The target is the heme-degrading monooxygenase HmoA from Micromonosporaceae.

Target sequence: MITPYWTRPEPPYHVAIFTITPSGTDPEGYAAMNERMVALAESQPGYLGRESAVLPDGSDLVVIYYADAESIRSWKQHPEHLVAQQLGRQKWLARYRVEVAHVERAYEFAADSDAAEDRPGPS

Starting minibinder sequence: SEEEELRRRLKAKLEEARRERERFERAVRDFYENGGSKQVVKESFFDMAAVAFVARMLASRLGLDEIMERVYVLLIEMFYKKGEVERAN

Predicted starting complex, target first:
């Protein structure tokens, strides 16, 4: 089953791409921090959405969508996020990478069986 | 019951967080008054912060919003205090 994408605004917007490999240390604390960070990020001005996946090696790939660069900067400087970043370096993370990008265009396609052509009517 | 176990774990974690906060405050006082090191302050902060995240998670599972907020305030206040120590000469 294909999960529908959440609705994004029209470009341009910004994304931050995180590739995160946990150390395996203190898995309960790491999970607690992650739960908090997701909730906190969702409450920040300029947050648009996120998607994530687990990579074959167990690392997390997380893509977070922002309205603008200011929103990314504000999140990076948030005190609780700074604590989480420092703790990550100290005990929870083996490595991570962050890439910040500006999305200029987006295209999409959905293979919709309701595209039985020539259906007039609204919907 | 499962709820009783979560409440017991939360109570224990809050007591641990309180002890770690006291240890952190002592490290800060020692830095200013007794030649204590910035490294000891930093380490005690991280010990407290790791416990605080778990305590907040347990409170969330129990729907205890006031406790979640108190843990947050503690974490941020101590984070700023750690920052003051790091900037001090």
């Amino acid at each position: 089953m294909i999960t529908p994408y959440w609705t994004r605004p029209e470009p341009p917007y910004h994304v931050a791409i995180f590739t995160i490999t946990p150390s395996g240390t203190d898995p309960e604390g790491y999970a607690a921090m992650n739960e908090r960070m997701v909730a906190l990020a969702e409450s920040q001005p300029g947050y648009l959405g996120r998607e994530s996946a687990v990579l074959p090696d167990g690392s997390d790939l997380v893509v977070i969508y922002y309205a603008d660069a200011e929103s990314i900067r504000s999140w990076k400087q948030h005190p609780e996020h700074l604590v989480a970043q420092q703790l990550g370096r100290q005990k929870w993370l083996a490595r991570y990478r962050v890439e910040v990008a500006h999305v200029e265009r987006a295209y999409e396609f959905a293979a919709d069986s309701d595209a039985a052509e020539d259906r007039p009517g609204p919907s | 019951s499962e709820e009783e176990e979560l409440r017991r774990r939360l109570k224990a974690k809050l007591e641990e967080a309180r002890r770690e906060r006291e240890r952190f405050e002592r490290a800060v006082r020692d830095f200013y008054e007794n030649g204590g090191s910035k490294q000891v302050v930093k380490e005690s902060f991280f010990d407290m912060a790791a416990v605080a995240f778990v305590a907040r998670m347990l409170a969330s599972r129990l729907g205890l919003d006031e406790i979640m907020e108190r843990v947050y305030v503690l974490l941020i206040e101590m984070f700023y205090k750690k920052g003051e120590v790091e900037r001090a000469n």

All structures and binding outcomes described here are computed predictions, not measurements.

## Step 1: F53E

With F53E, in helix 2 of the binder, computed binding goes down sharply. In the starting design, F53 lies against target M33, R36, L87 and W92, whereas the variant cannot be placed on the target with confidence. Glutamate probably fails because it removes the aromatic ring and brings a charge into largely nonpolar surroundings. The starting design remains the parent.

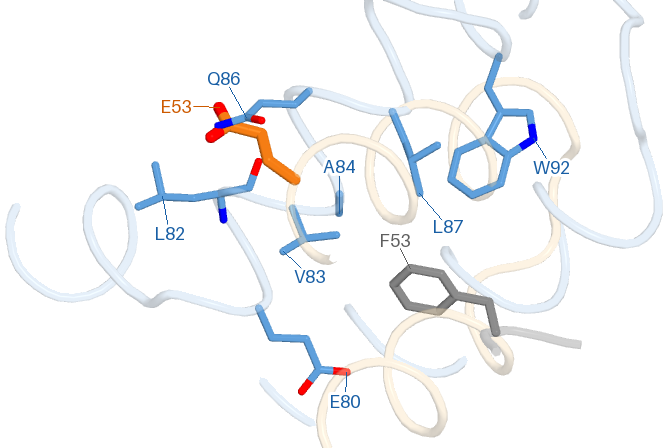
F53E laid onto the parent's pose, with the old side chain in gray, the new one in orange and target residues, including V83, L87 and W92, in blue. Dashes in these pictures mark polar contacts in a single prediction; the text follows the consensus of the predictions, so the two can differ.

## Step 2: F79V

The helix 3 mutation F79V sends computed binding far down and is not kept. Binder F79 rests on target P79, L82 and V83, and no reliable binding mode is found with valine. Although still hydrophobic, valine is short and branched near the backbone, so it probably cannot span this patch.

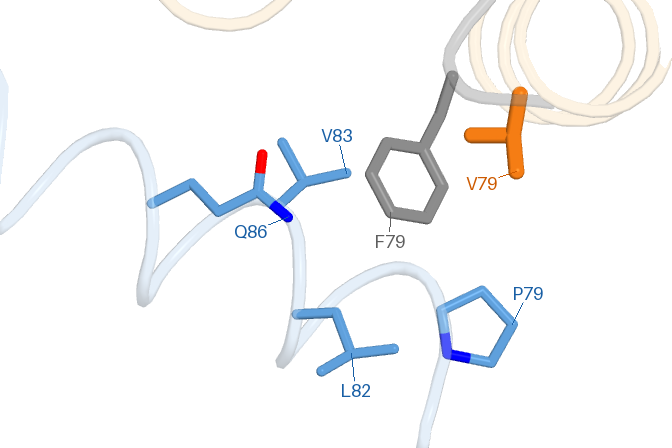
Binder mutation F79V with target P79, L82, V83 and Q86.

## Step 3: Y80W

Computed binding is essentially unchanged by Y80W in helix 3. The parent's tyrosine touches target P79, while tryptophan makes no lasting contact with the target. This suggests that the contact between binder position 80 and the proline contributes little. The parent keeps Y80.

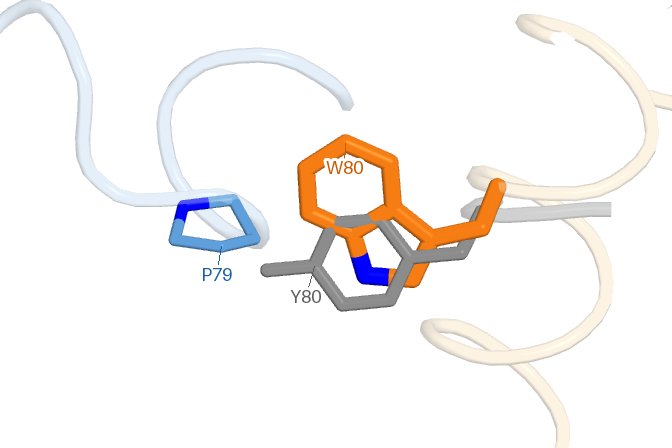
Binder mutation Y80W beside target P79.

## Step 4: G83E

G83E, further along helix 3, makes computed binding go up. Glycine has no consistent partner on the target, but the glutamate reaches target Q86 and forms a hydrogen bond. That bond may explain the gain, and replacing a flexible glycine may also steady the helix. The G83E variant becomes the parent.

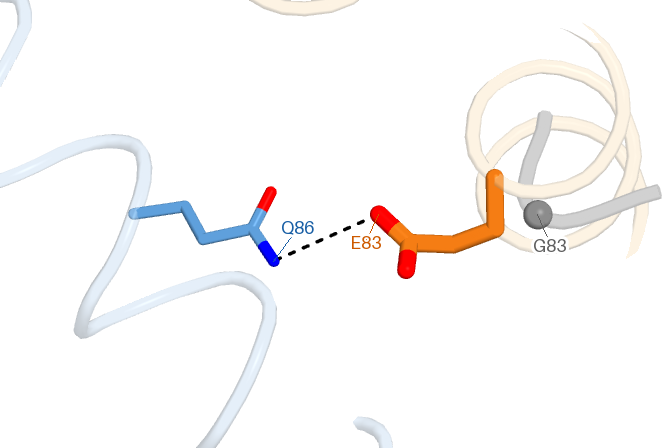
Binder mutation G83E with target Q86.

## Step 5: F79V

When F79V is made in the parent carrying E83, computed binding again goes down steeply. Here binder F79 contacts target L82 and V83, and the valine variant once more has no dependable placement. The added hydrogen bond a helical turn away evidently does not make up for losing the ring. F79 is retained.

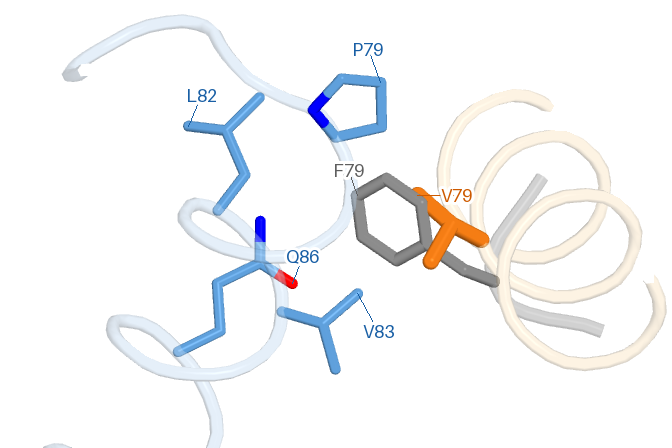
F79V in the binder carrying E83, with target P79, L82, V83 and Q86.

## Step 6: F45L

F45L, in helix 2, brings computed binding down by a large margin. Binder F45 sits against target V83, whereas leucine keeps no regular contact with the target. Hydrophobic character alone seems insufficient, and the reach and flat face of the ring are probably needed to meet the valine. The parent is unchanged.

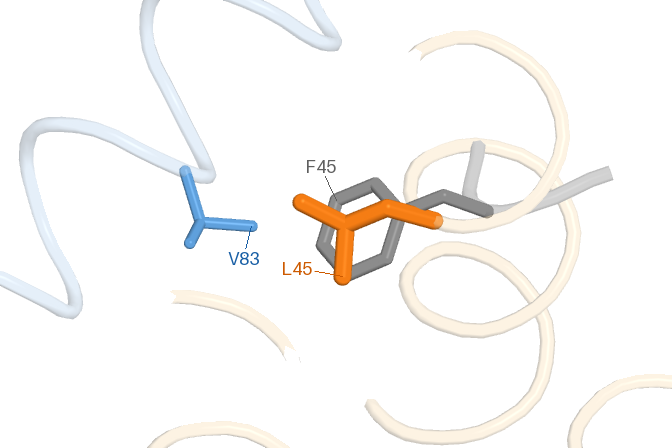
Binder mutation F45L beside target V83.

## Step 7: S44A

Computed binding goes up with S44A in helix 2. Neither serine nor alanine engages the target consistently, and a salt bridge between binder D47 and target K91 is lost, so the contacts do not explain the gain. Alanine favors helices more than serine does and may stabilize the segment bearing binder F45 and F46. The new parent carries S44A and G83E.

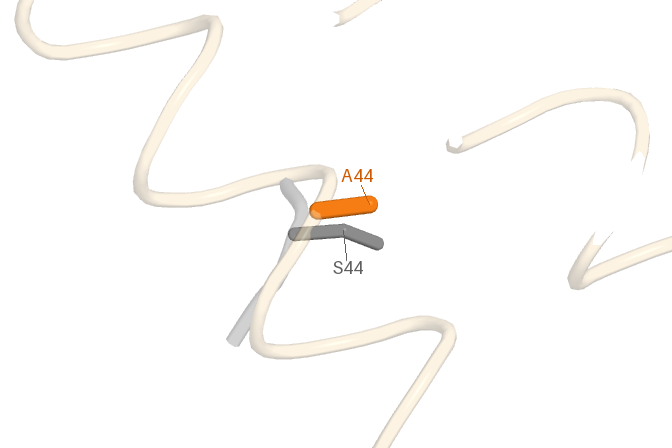
Binder mutation S44A, with no target residue near enough to be drawn.

## Step 8: F79W

Enlarging the helix 3 ring through F79W drives computed binding far down. Tryptophan keeps the contacts with target L82 and V83 and adds target P79. Elsewhere, however, binder F53 loses target V83 and W92, and binder Y80 loses target P79. The bulkier ring may shift the binder enough to loosen its fit around F53. The mutation is discarded.

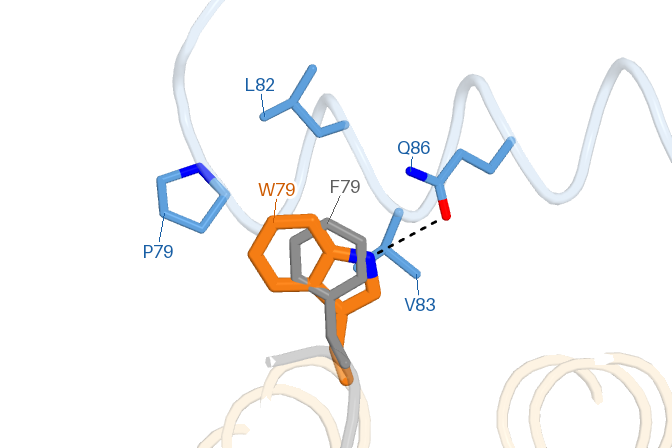
Binder mutation F79W with target P79, L82, V83 and Q86.

## Step 9: F53Q

F53Q in helix 2 takes computed binding down sharply. In the current parent, F53 is surrounded by target A32, M33, R36, M37, V83, L87 and W92; with glutamine, the arrangement of the complex becomes uncertain. Glutamine is neutral, so charge alone is unlikely to account for the F53E result. Both mutations remove a broad nonpolar ring, which is the more plausible shared cause. F53 stays.

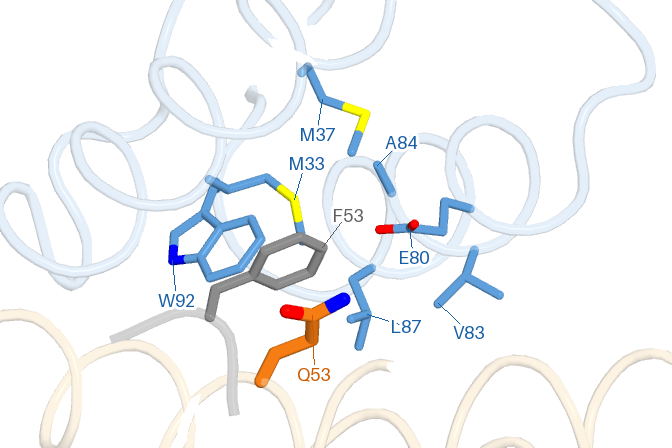
Binder mutation F53Q among target residues including M33, M37, L87 and W92.

## Step 10: V54E

Computed binding goes down heavily when helix 2 carries V54E. Binder V54 lies against target E28, and the variant yields no trustworthy model of the complex. A glutamate here would put a negative charge beside that acidic side chain, making repulsion a likely cause. The parent keeps valine.

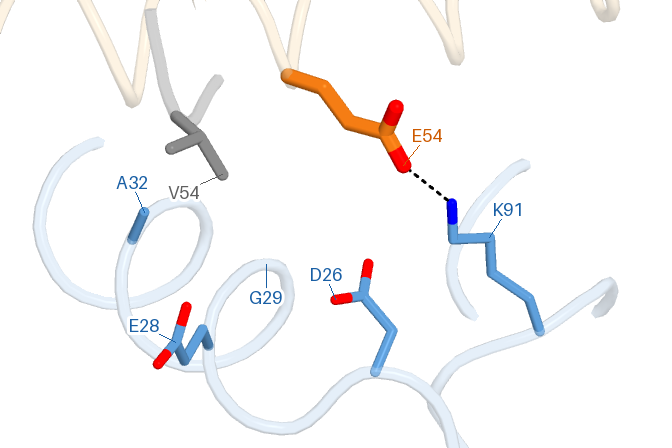
Binder mutation V54E with target D26, E28, G29, A32 and K91.

## Step 11: K82Y

With K82Y in helix 3, computed binding goes far down. Both lysine and tyrosine hydrogen-bond to target Q86, so the local contact does not explain the difference. Binder F53, however, loses contact with target A32, V83 and W92. The rigid ring may preserve the hydrogen bond only by altering how the binder sits, whereas flexible lysine can adapt. K82 is retained.

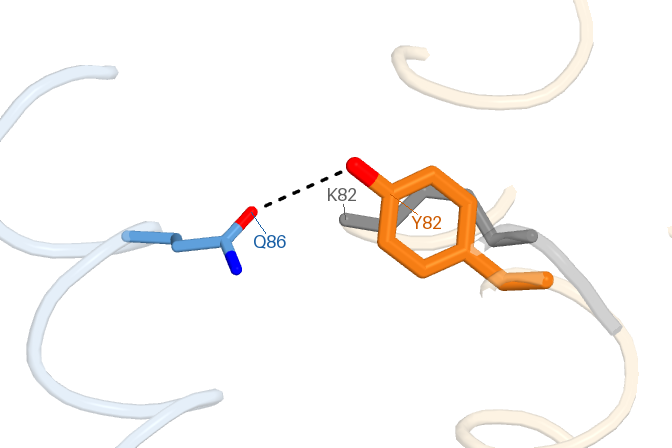
Binder mutation K82Y beside target Q86.

## Step 12: F53Y

F53Y adds a hydroxyl to the helix 2 ring, and computed binding goes down steeply. Tyrosine still meets target A32, M33, R36, M37 and L87, but lacks the contacts phenylalanine makes with target V83 and W92. The hydroxyl adds length and polarity, either of which could keep the ring from settling into this pocket. The mutation is not carried forward.

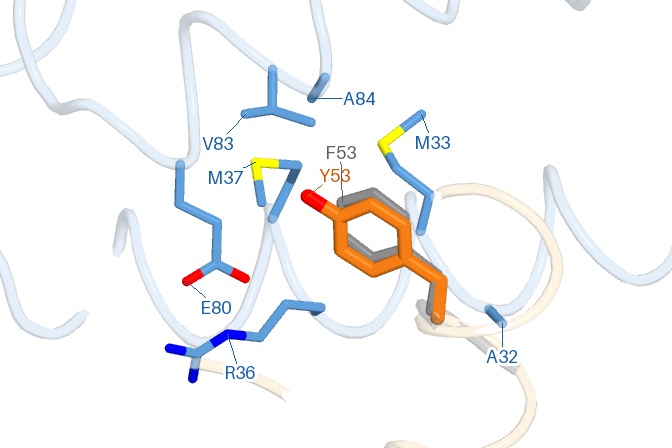
Binder mutation F53Y among target residues including A32, M33, R36, M37 and V83.

## Step 13: Y80R

Y80R in helix 3 makes computed binding go down. Arginine only grazes target P79, on which the tyrosine rests, and binder F53 loses target V83. Because Y80W gave up the proline contact at no evident cost in an earlier parent, weaker contact there is an incomplete explanation. The added charge or the loss of aromatic character may matter more. The parent is unchanged.

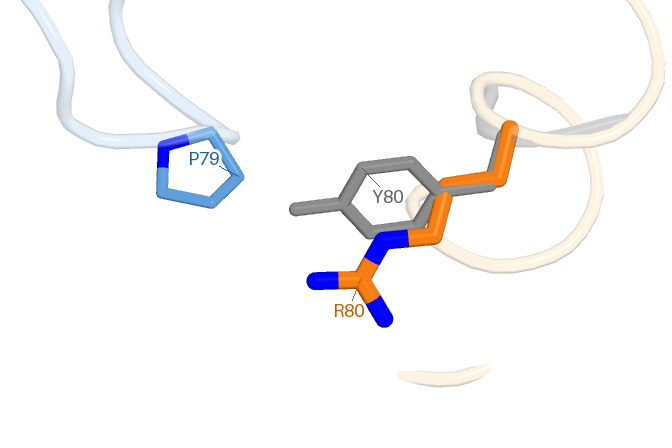
Binder mutation Y80R with target P79.

## Step 14: F53L

Computed binding goes down by a wide margin with F53L in helix 2. Phenylalanine bridges the target helix bearing M33 and M37 and the one bearing L87 and W92, while the leucine variant finds no well-defined position on the target. Since leucine is nonpolar too, the pocket appears to select for size and shape as well as hydrophobicity. F53 is kept.

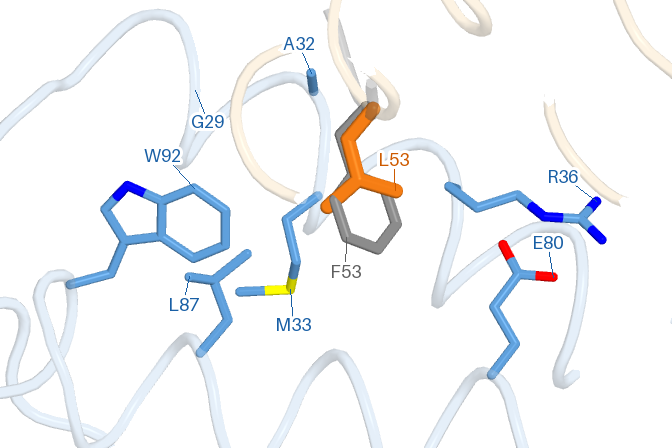
Binder mutation F53L among target residues including M33, R36, L87 and W92.

## Step 15: F79L

The helix 3 mutation F79L pulls computed binding down sharply. Leucine holds on to target V83 but no longer reaches target L82. Binder F53 also loses target V83, binder I76 loses target E80, and binder R56 exchanges its packing against target R36 for a salt bridge with target E80. Together with the valine and tryptophan results, this suggests that phenylalanine has the dimensions that seat helix 3 best. The parent keeps F79.

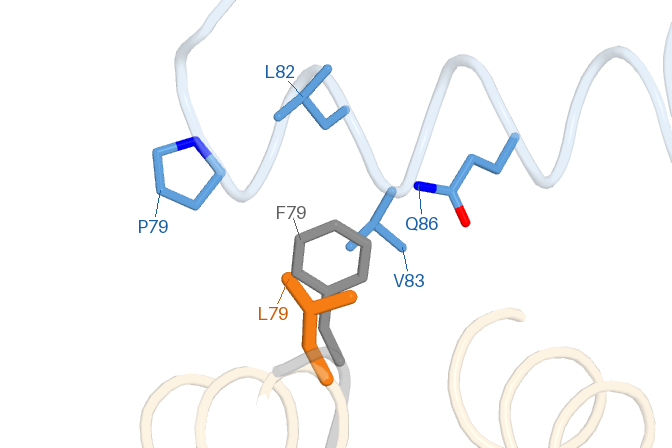
Binder mutation F79L with target P79, L82, V83 and Q86.

## Step 16: M68F

With M68F in helix 3, computed binding goes up. Methionine makes no persistent target contact, whereas phenylalanine lies against target R36, and an aromatic face suits both the aliphatic stem and the charged tip of an arginine. Binder D47 regains its salt bridge with target K91, and binder A50 now touches that lysine too. Binder F53 gains target A84 while losing A32 and V83, and binder R56 stops packing against target R36. The improvement may come from the new ring contact, the accompanying adjustments or both. M68F is carried forward.

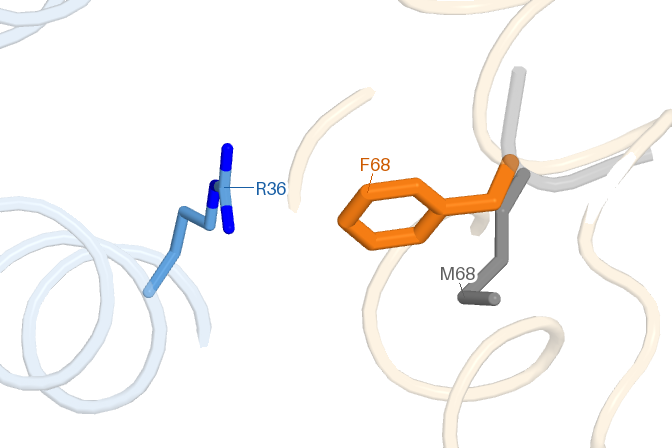
Binder mutation M68F beside target R36.

## Final design

The best design combines S44A, M68F and G83E. Relative to the start, its computed binding goes up by a large margin, and its interface is predicted with confidence.

Final sequence: SEEEELRRRLKAKLEEARRERERFERAVRDFYENGGSKQVVKEAFFDMAAVAFVARMLASRLGLDEIFERVYVLLIEMFYKKEEVERAN

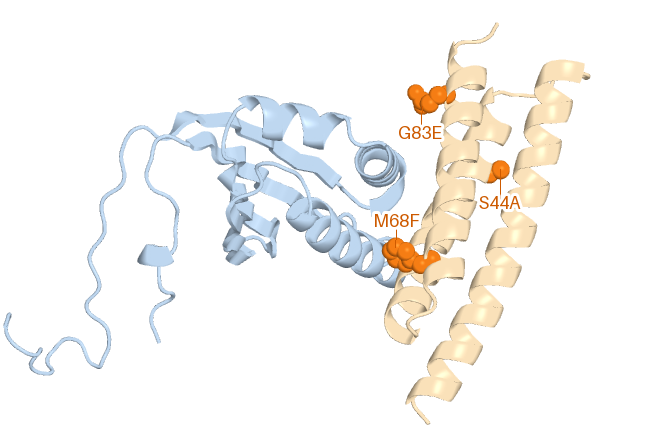
The final complex, with the target in pale blue, the binder in pale orange and the side chains that differ from the start as orange spheres.

## What the target wants from a binder

The predictions favor a set of phenylalanines on binder helices 2 and 3, fitted to a mostly helical target surface. In the final design, binder F53 occupies the pocket formed by target M33, R36, M37, A84, L87 and W92. Binder F79 covers target L82, V83 and Q86, binder F45 meets target V83, and binder F68 extends the interface to target R36. Binder F46 lies against target Q86, L87 and Q90, although no variant tests its contribution.

Around these rings, the predictions favor flexible polar residues at binder positions 82 and 83, where lysine and glutamate both hydrogen-bond to target Q86. They also favor alanine over serine at binder position 44, possibly for helix stability. Complementary charges complete the modelled interface, with binder R9 and K13 pairing with target E28, binder D47 with target K91, binder R56 with target E80 and binder R61 with target E35. These salt bridges are not tested individually.

The changes to avoid, on predicted binding, include several that look conservative: tyrosine or leucine at binder position 53, valine, leucine or tryptophan at 79, and leucine at 45. Also disfavored are glutamate or glutamine at 53, tyrosine at 82, and arginine at 80, where tyrosine and tryptophan perform alike. At binder position 54, which faces target E28, the predictions favor keeping the small nonpolar valine and avoiding a negative charge.